Student: The target is an SseB protein N-terminal domain-containing protein from Cyanophyceae.

Target sequence: MKLKKQLQSLIKEAPEHGVSSIVMEKAITPVLSAFAKQLTHPKYYLITNVDGNWLLTTLSHQERPEQEKTVIYAFATPEDARTFQKNTISKLKIIAIPVTHLLFQVFAIKKIDSIIFLPTPGNLEKGIEISGLELQNTIKKQLQEIRFSIA

Starting nanobody, numbered sequentially along the chain: QVKLEESGGGSVQTGGSLRLTCAASGRTDSRYTVGWFRQAPGKEREFVSGINWEGWILGYADSVKGRFTISRDNAKNTVDLQMNSLKPEDTAIYYCAATKPVVFPTDEEFYKYWGQGTQVTVSS

The two are predicted to dock like this:
């Protein structure tokens, strides 16, 4: 599905996410579009448990052990996701998700610090990290600009 | 190409401590995740812990959690494994390995560059 149709879908679905259609159209989806253009595929594959909950990886930091970073991996192919899955003992599922919906969920779910996209089939060494904080801050700036424009 | 060399192995009694060092040379300005693996006699090689170039720790094997601490020193291009409260079960050849920043750290298949290994022996 092309990027434009994905964004139109999000605008239509905005009330279901507790977001006005104007906020989705004017502040959220323009930012999602800009981030999605840095990426190469219209959809990606995620790993979930049997209940549909996304697989999250939590990292700690050597100098700040209380500081944790929660990341998810988004794969170019189901085969790449299966390769990652070999290292887990849990029963897991692989789902496809449009890139704009994935970015929106990271914005909406405050517990995810980054998505790491693995865009090259068969290559799990090269990826693109998109920060949830950068996404949120960019959307926050757009919201402020809309508030100034409303008389 | 990155080259890896382990040091700090040896023999110690149960309850003792050792500090292993993985020194990287070659393309040291590249962003690499470094992992420690170990292979006990007659067993498959297993992941112990990993750390990326920013200092994020990618995990600890359950058998070493709370006893081992991984760390890195960017100025020295080293990654250390501090091993405390050592047990006979920790006896193994310990390897450091390196991979590019987005590779998952727990499966040895994802690590391209390997050291030669250093023996750790823990006596009763």
């Amino acid at each position: 599905m092309k990027l434009k149709k994905q964004l139109q879908s999000l605008i239509k679905e905005a009330p279901e996410h507790g977001v006005s259609s104007i906020v989705m159209e004017k502040a959220i989806t323009p930012v999602l579009s800009a981030f999605a253009k840095q990426l190469t595929h219209p959809k990606y594959y995620l790993i979930t448990n049997v209940d549909g909950n996304w697989l999250l990886t939590t990292l700690s930091h050597q100098e700040r052990p209380e500081q944790e970073k929660t990341v998810i991996y988004a794969f170019a192919t189901p085969e790449d996701a299966r390769t990652f899955q070999k290292n887990t003992i849990s029963k897991l599922k692989i789902i496809a998700i449009p890139v704009t919906h994935l970015l929106f969920q990271v914005f909406a779910i405050k517990k995810i610090d980054s998505i790491i996209f693995l865009p090259t089939p068969g290559n799990l060494e090269k990826g693109i990290e998109i920060s949830g904080l950068e996404l949120q801050n960019t959307i926050k700036k757009q919201l402020q600009e809309i508030r100034f424009s409303i008389a | 190409q990155v080259k890896l060399e382990e040091s700090g192995g040896g023999s110690v009694q149960t309850g003792g401590s050792l500090r292993l060092t993985c020194a990287a040379s070659g393309r040291t300005d590249s962003r690499y995740t470094v992992g420690w693996f170990r292979q006990a006699p007659g067993k498959e090689r297993e992941f112990v812990s990993g750390i990326n170039w920013e200092g994020w720790i990618l995990g600890y094997a359950d058998s070493v959690k709370g006893r081992f601490t991984i760390s890195r020193d960017n100025a020295k291009n080293t990654v250390d494994l501090q091993m405390n409260s050592l047990k006979p079960e920790d006896t193994a050849i310990y390897y450091c390995a390196a991979t590019k920043p987005v590779v998952f750290p727990t499966d040895e298949e994802f690590y391209k560059y390997w050291g030669q290994g250093t023996q750790v022996t823990v006596s009763s």

Tutor: All structures and effects on binding here are computed, with nothing measured in an assay.

Student: How does the first candidate, D107Y in the binder's CDR3, fare?

Tutor: The starting design has no reliable placement on the target, so D107 has no clear partners. The mutation is predicted to be damaging. With tyrosine the placement stays uncertain, and contacts cannot explain the result.

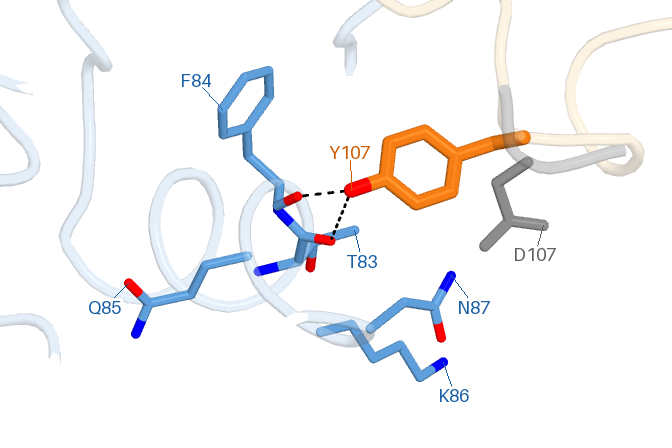
Binder mutation D107Y, with the old side chain in gray, the new one in orange and target residues T83 to N87 in blue. These views use one predicted model apiece and draw its polar contacts as dashes; a bond that most other predictions lack is treated as absent in the text.

Student: What about D107E, which keeps the charge?

Tutor: This too is computed to be unfavorable against the start. Glutamate reaches one carbon further, but no dependable binding mode emerges.

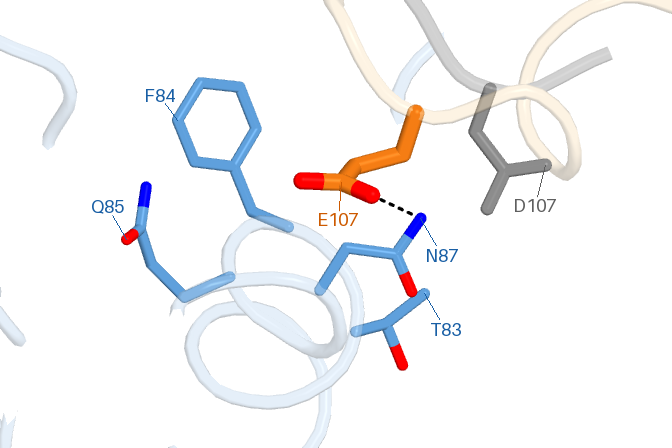
Binder mutation D107E with target T83, F84, Q85 and N87.

Student: And I57L, in CDR2?

Tutor: I57 also lacks defined partners so far, and leucine is predicted to be damaging. The complex remains unresolved. Since the two side chains are equal in size, branching may matter.

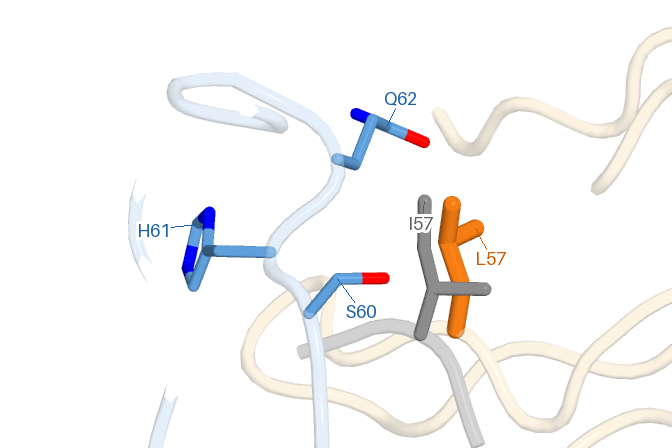
Binder mutation I57L beside target S60, H61 and Q62.

Student: Suppose that residue becomes small and polar, with I57S?

Tutor: Serine is computed to be unfavorable relative to the start, again with no trustworthy interface to explain why.

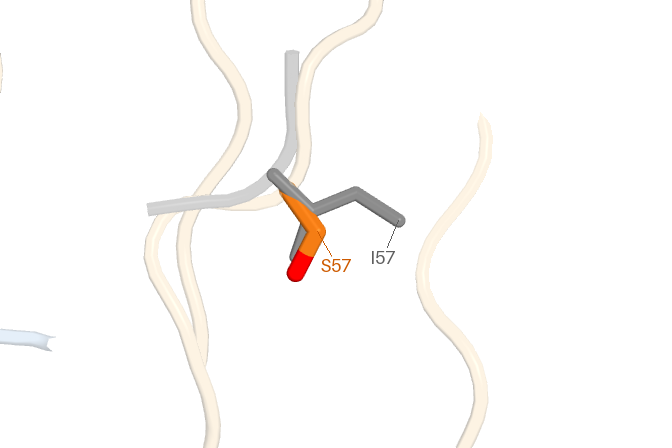
Binder mutation I57S, with the old binder laid onto the new pose and no target residue close enough to draw.

Student: What does G55N do in the same loop?

Tutor: It adds a side chain to a glycine with unknown contacts, and is predicted to be damaging. The placement is still unsettled, though the loop may need glycine's backbone freedom.

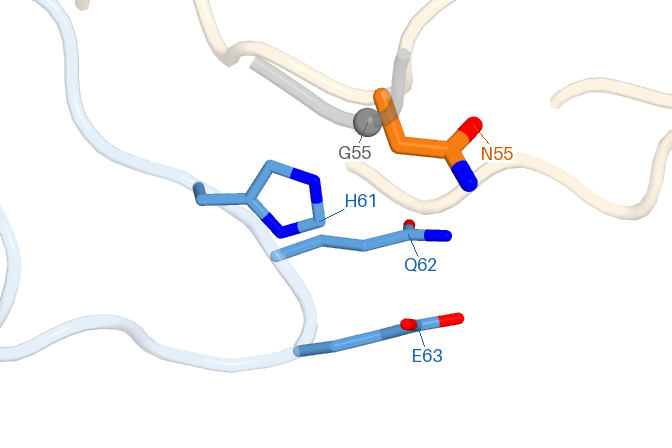
Binder mutation G55N near target H61, Q62 and E63.

Student: The next candidate pairs F104I and F110L in CDR3. What happens?

Tutor: Neither phenylalanine has assignable contacts. The pair is predicted to be advantageous and becomes the best design so far. The binder now has a defined position, with its L110 resting against target T83 and F84, and its I104 grazing target L59 and Y73. Smaller hydrophobic side chains may let the loop settle, but neither mutation can be credited alone.

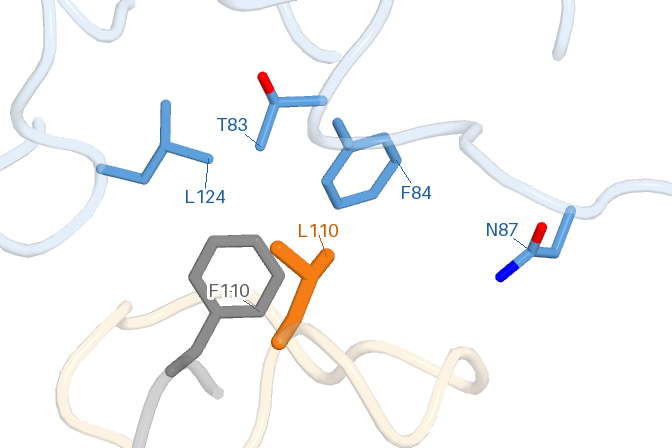
Binder mutation F110L with target T83, F84, N87 and L124.

Student: Building on that, what about P101L?

Tutor: P101, in CDR3, lies against target L124 and E125. Replacing it is computed to be strongly favorable, so the mutation is carried forward. L101 contacts target L124, and the binder's V102 gains target L118. Leucine offers a larger nonpolar surface and releases proline's backbone constraint, which may improve the hydrophobic fit. That apparently outweighs two costs: binder E109 loses its packing and salt bridge with target K86, and binder E54 comes near the like-charged target E129.

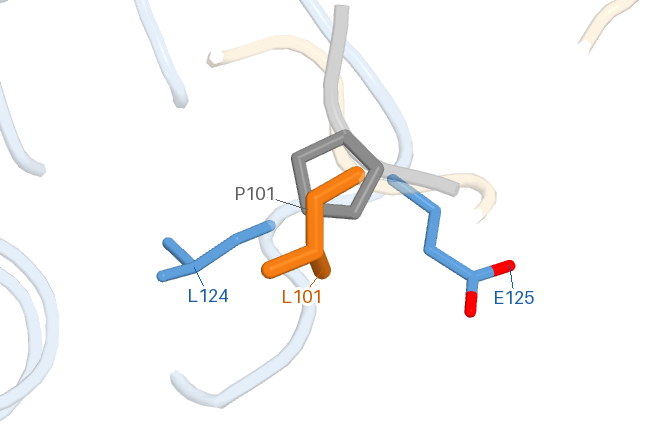
Binder mutation P101L beside target L124 and E125.

Student: And K100H with V102Q, on either side of that leucine?

Tutor: K100 leans on target E125. V102 sits among target L118, E125 and K126, and shares a backbone hydrogen bond with target L124. This candidate is predicted to be severely damaging. H100 only brushes target E125, while Q102 bonds to that residue's backbone and loses valine's packing. Binder L101 and V103 gain contacts, the E109 salt bridge returns and E54 leaves its like-charged neighbor, yet these do not compensate. Losing a positive charge beside glutamate, a nonpolar side chain beside leucine, or both could be responsible.

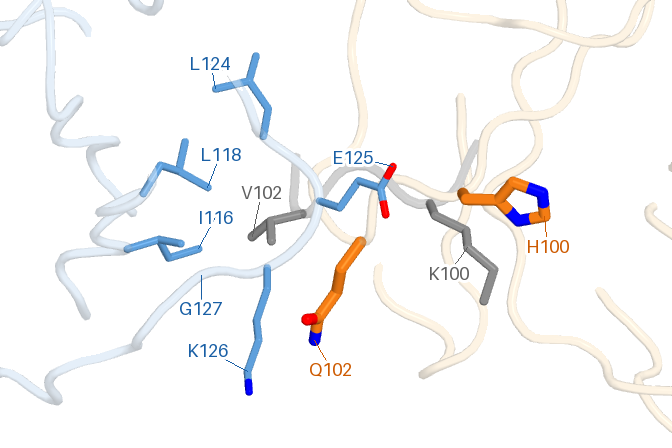
Binder mutations K100H and V102Q with target I116, L118 and L124 to G127.

Student: How does D107S compare with the best design so far?

Tutor: In that design, D107 just skims target K86. Serine is predicted to be tolerated, with essentially no change, and is not kept. It hydrogen-bonds to the backbone of target K86, while binder V102 reaches target G127 and binder E109 bonds to target N87. Extra contacts need not bring a net gain, and the charge at 107 seems dispensable here.

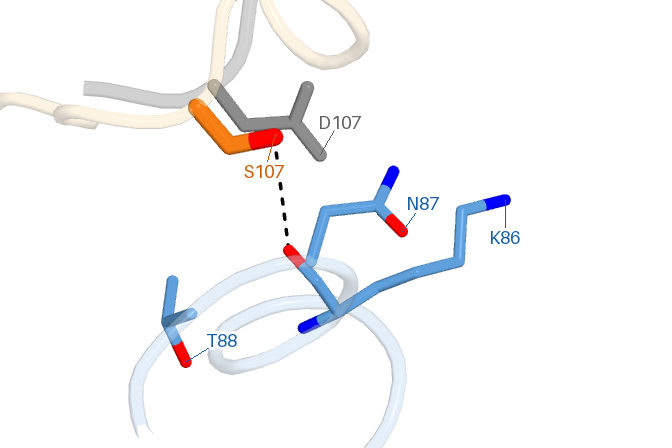
Binder mutation D107S near target K86, N87 and T88.

Student: What about I57D in CDR2?

Tutor: I57 now pairs backbone to backbone with target S60 and rests on target Q62. Aspartate is computed to be highly unfavorable, and the binder loses its defined placement. Isoleucine, branched next to the backbone, suits strand-like pairing, which might also explain the leucine and serine results.

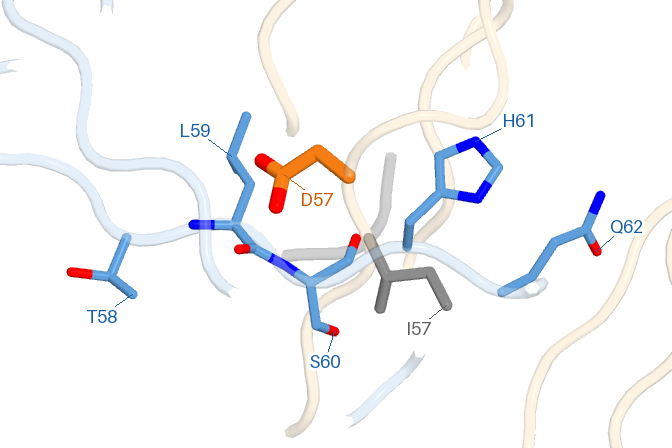
Binder mutation I57D laid onto the earlier design's pose, with target T58 to Q62.

Student: And E54D together with I57W?

Tutor: Binder E54, also in CDR2, hydrogen-bonds through its backbone to target H61 and lies near target E129, while I57 holds target S60 and Q62. The combination is predicted to be very damaging. No credible complex remains. Tryptophan may be too bulky, but its effect cannot be separated from that of the shorter acid.

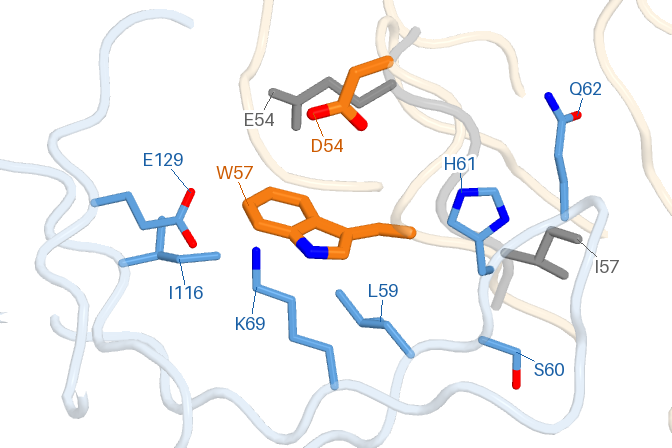
Binder mutations E54D and I57W with target residues including S60, H61, Q62 and E129.

Student: What does R31S do in CDR1?

Tutor: R31 donates a hydrogen bond to the backbone of target E125. The swap is computed to be unfavorable. S31 makes no lasting target contact, probably because it is too short, and the end of binder E54's close approach to target E129 does not make up for it.

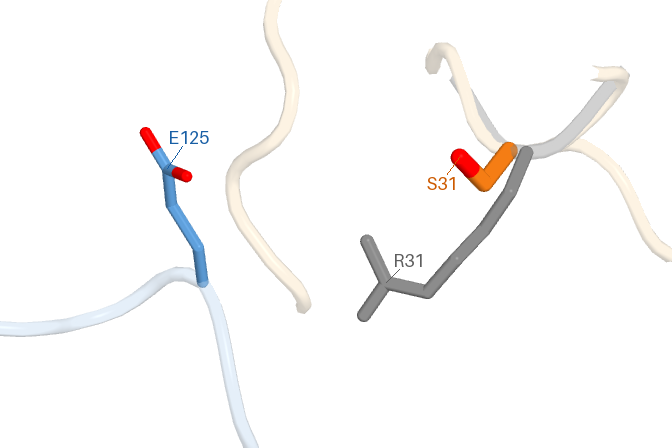
Binder mutation R31S with target E125.

Student: How about G55L?

Tutor: The backbone of G55 hydrogen-bonds to that of target Q62. Leucine here is predicted to be severely damaging, leaving the binder's position uncertain. As with asparagine, a side chain may crowd this part of CDR2 or disfavor its backbone shape.

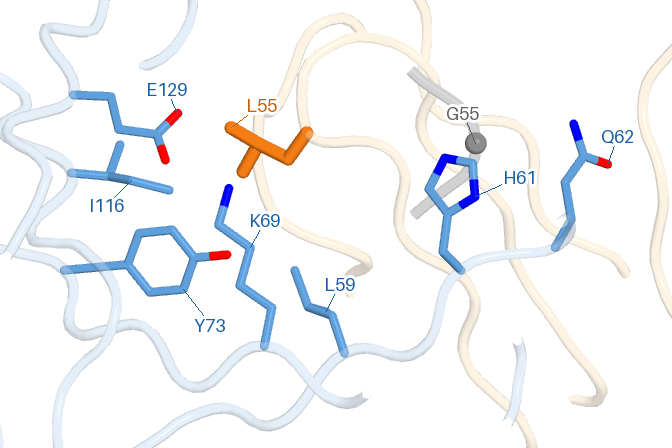
Binder mutation G55L laid onto the earlier design's pose, with target residues including L59, H61 and Q62.

Student: What if I51Q in CDR2 is combined with L101P in CDR3?

Tutor: I51 touches target Q62, and L101 touches target L124. Together the mutations are computed to be strongly unfavorable, and the interface can no longer be placed reliably. Restoring proline is a plausible cause, given the earlier result at 101, but I51Q is never tried alone.

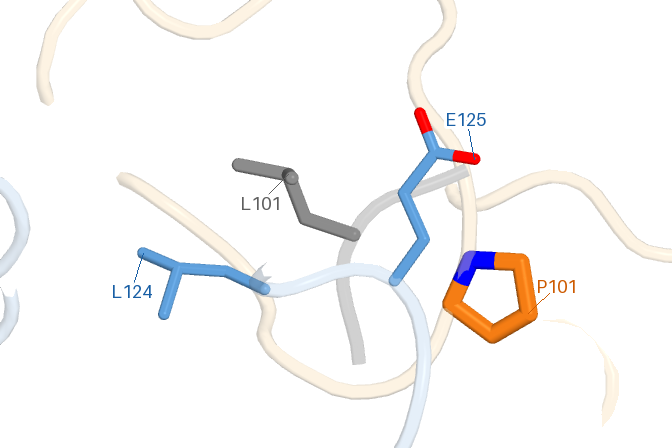
Binder mutation L101P laid onto the earlier design's pose, with target L124 and E125.

Student: And T33I, in CDR1?

Tutor: T33 has no persistent contact with the target. The mutation is predicted to be advantageous and is kept. I33 makes no steady contact either, but in CDR3, V103 gains target I116, E109 regains its salt bridge with target K86, and L110 settles against target F84 again. Isoleucine may support that loop from within the binder, though this is only an inference.

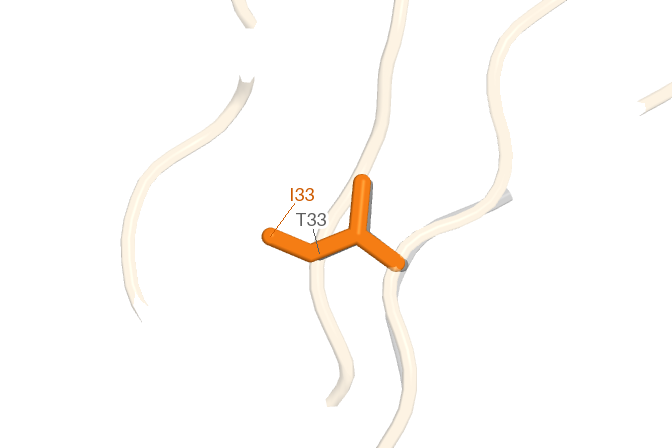
Binder mutation T33I, with no target residue near enough to draw.

Student: Which design is best overall?

Tutor: The one carrying T33I, P101L, F104I and F110L. Relative to the start, that set is computed to be strongly favorable, with a confidently modelled interface.

Final sequence: QVKLEESGGGSVQTGGSLRLTCAASGRTDSRYIVGWFRQAPGKEREFVSGINWEGWILGYADSVKGRFTISRDNAKNTVDLQMNSLKPEDTAIYYCAATKLVVIPTDEELYKYWGQGTQVTVSS

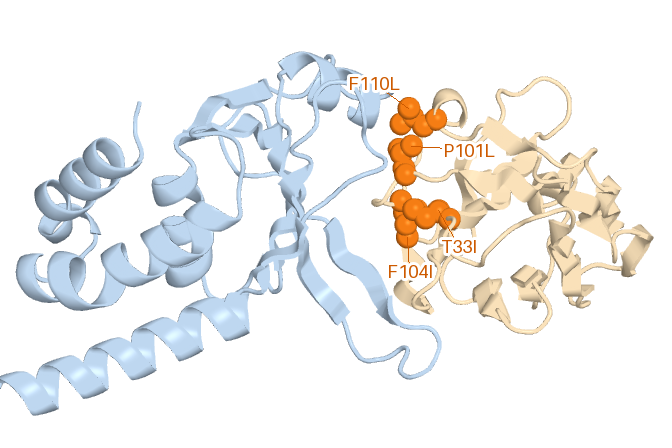
The whole final complex, with the target in pale blue, the binder in pale orange and side chains that differ from the start as orange spheres.

Student: So what does this target want from a binder?

Tutor: The predictions favor two main contact regions. In one, CDR2 runs along target L59 to Q62, with backbone hydrogen bonds from binder E54, G55, I57 and framework R72, and packing from I51, W56 and L58. Glycine at 55 and isoleucine at 57 are preferred over every replacement tried.

In the other, CDR3 presents aliphatic side chains: L101 to target L124, V102 to target L118, V103 to target Y73, F84 and I116, and L110 to target F84. Long charged residues complete it, with binder R31 and K100 at target E125, and binder E109 at target K86. Isoleucine at binder position 33 seems to help indirectly.

On the binder, the predictions argue against proline at 101, shortening R31 to serine, and combining K100H with V102Q. Position 107 accepts serine once the interface is defined, but no replacement tried there improves predicted binding.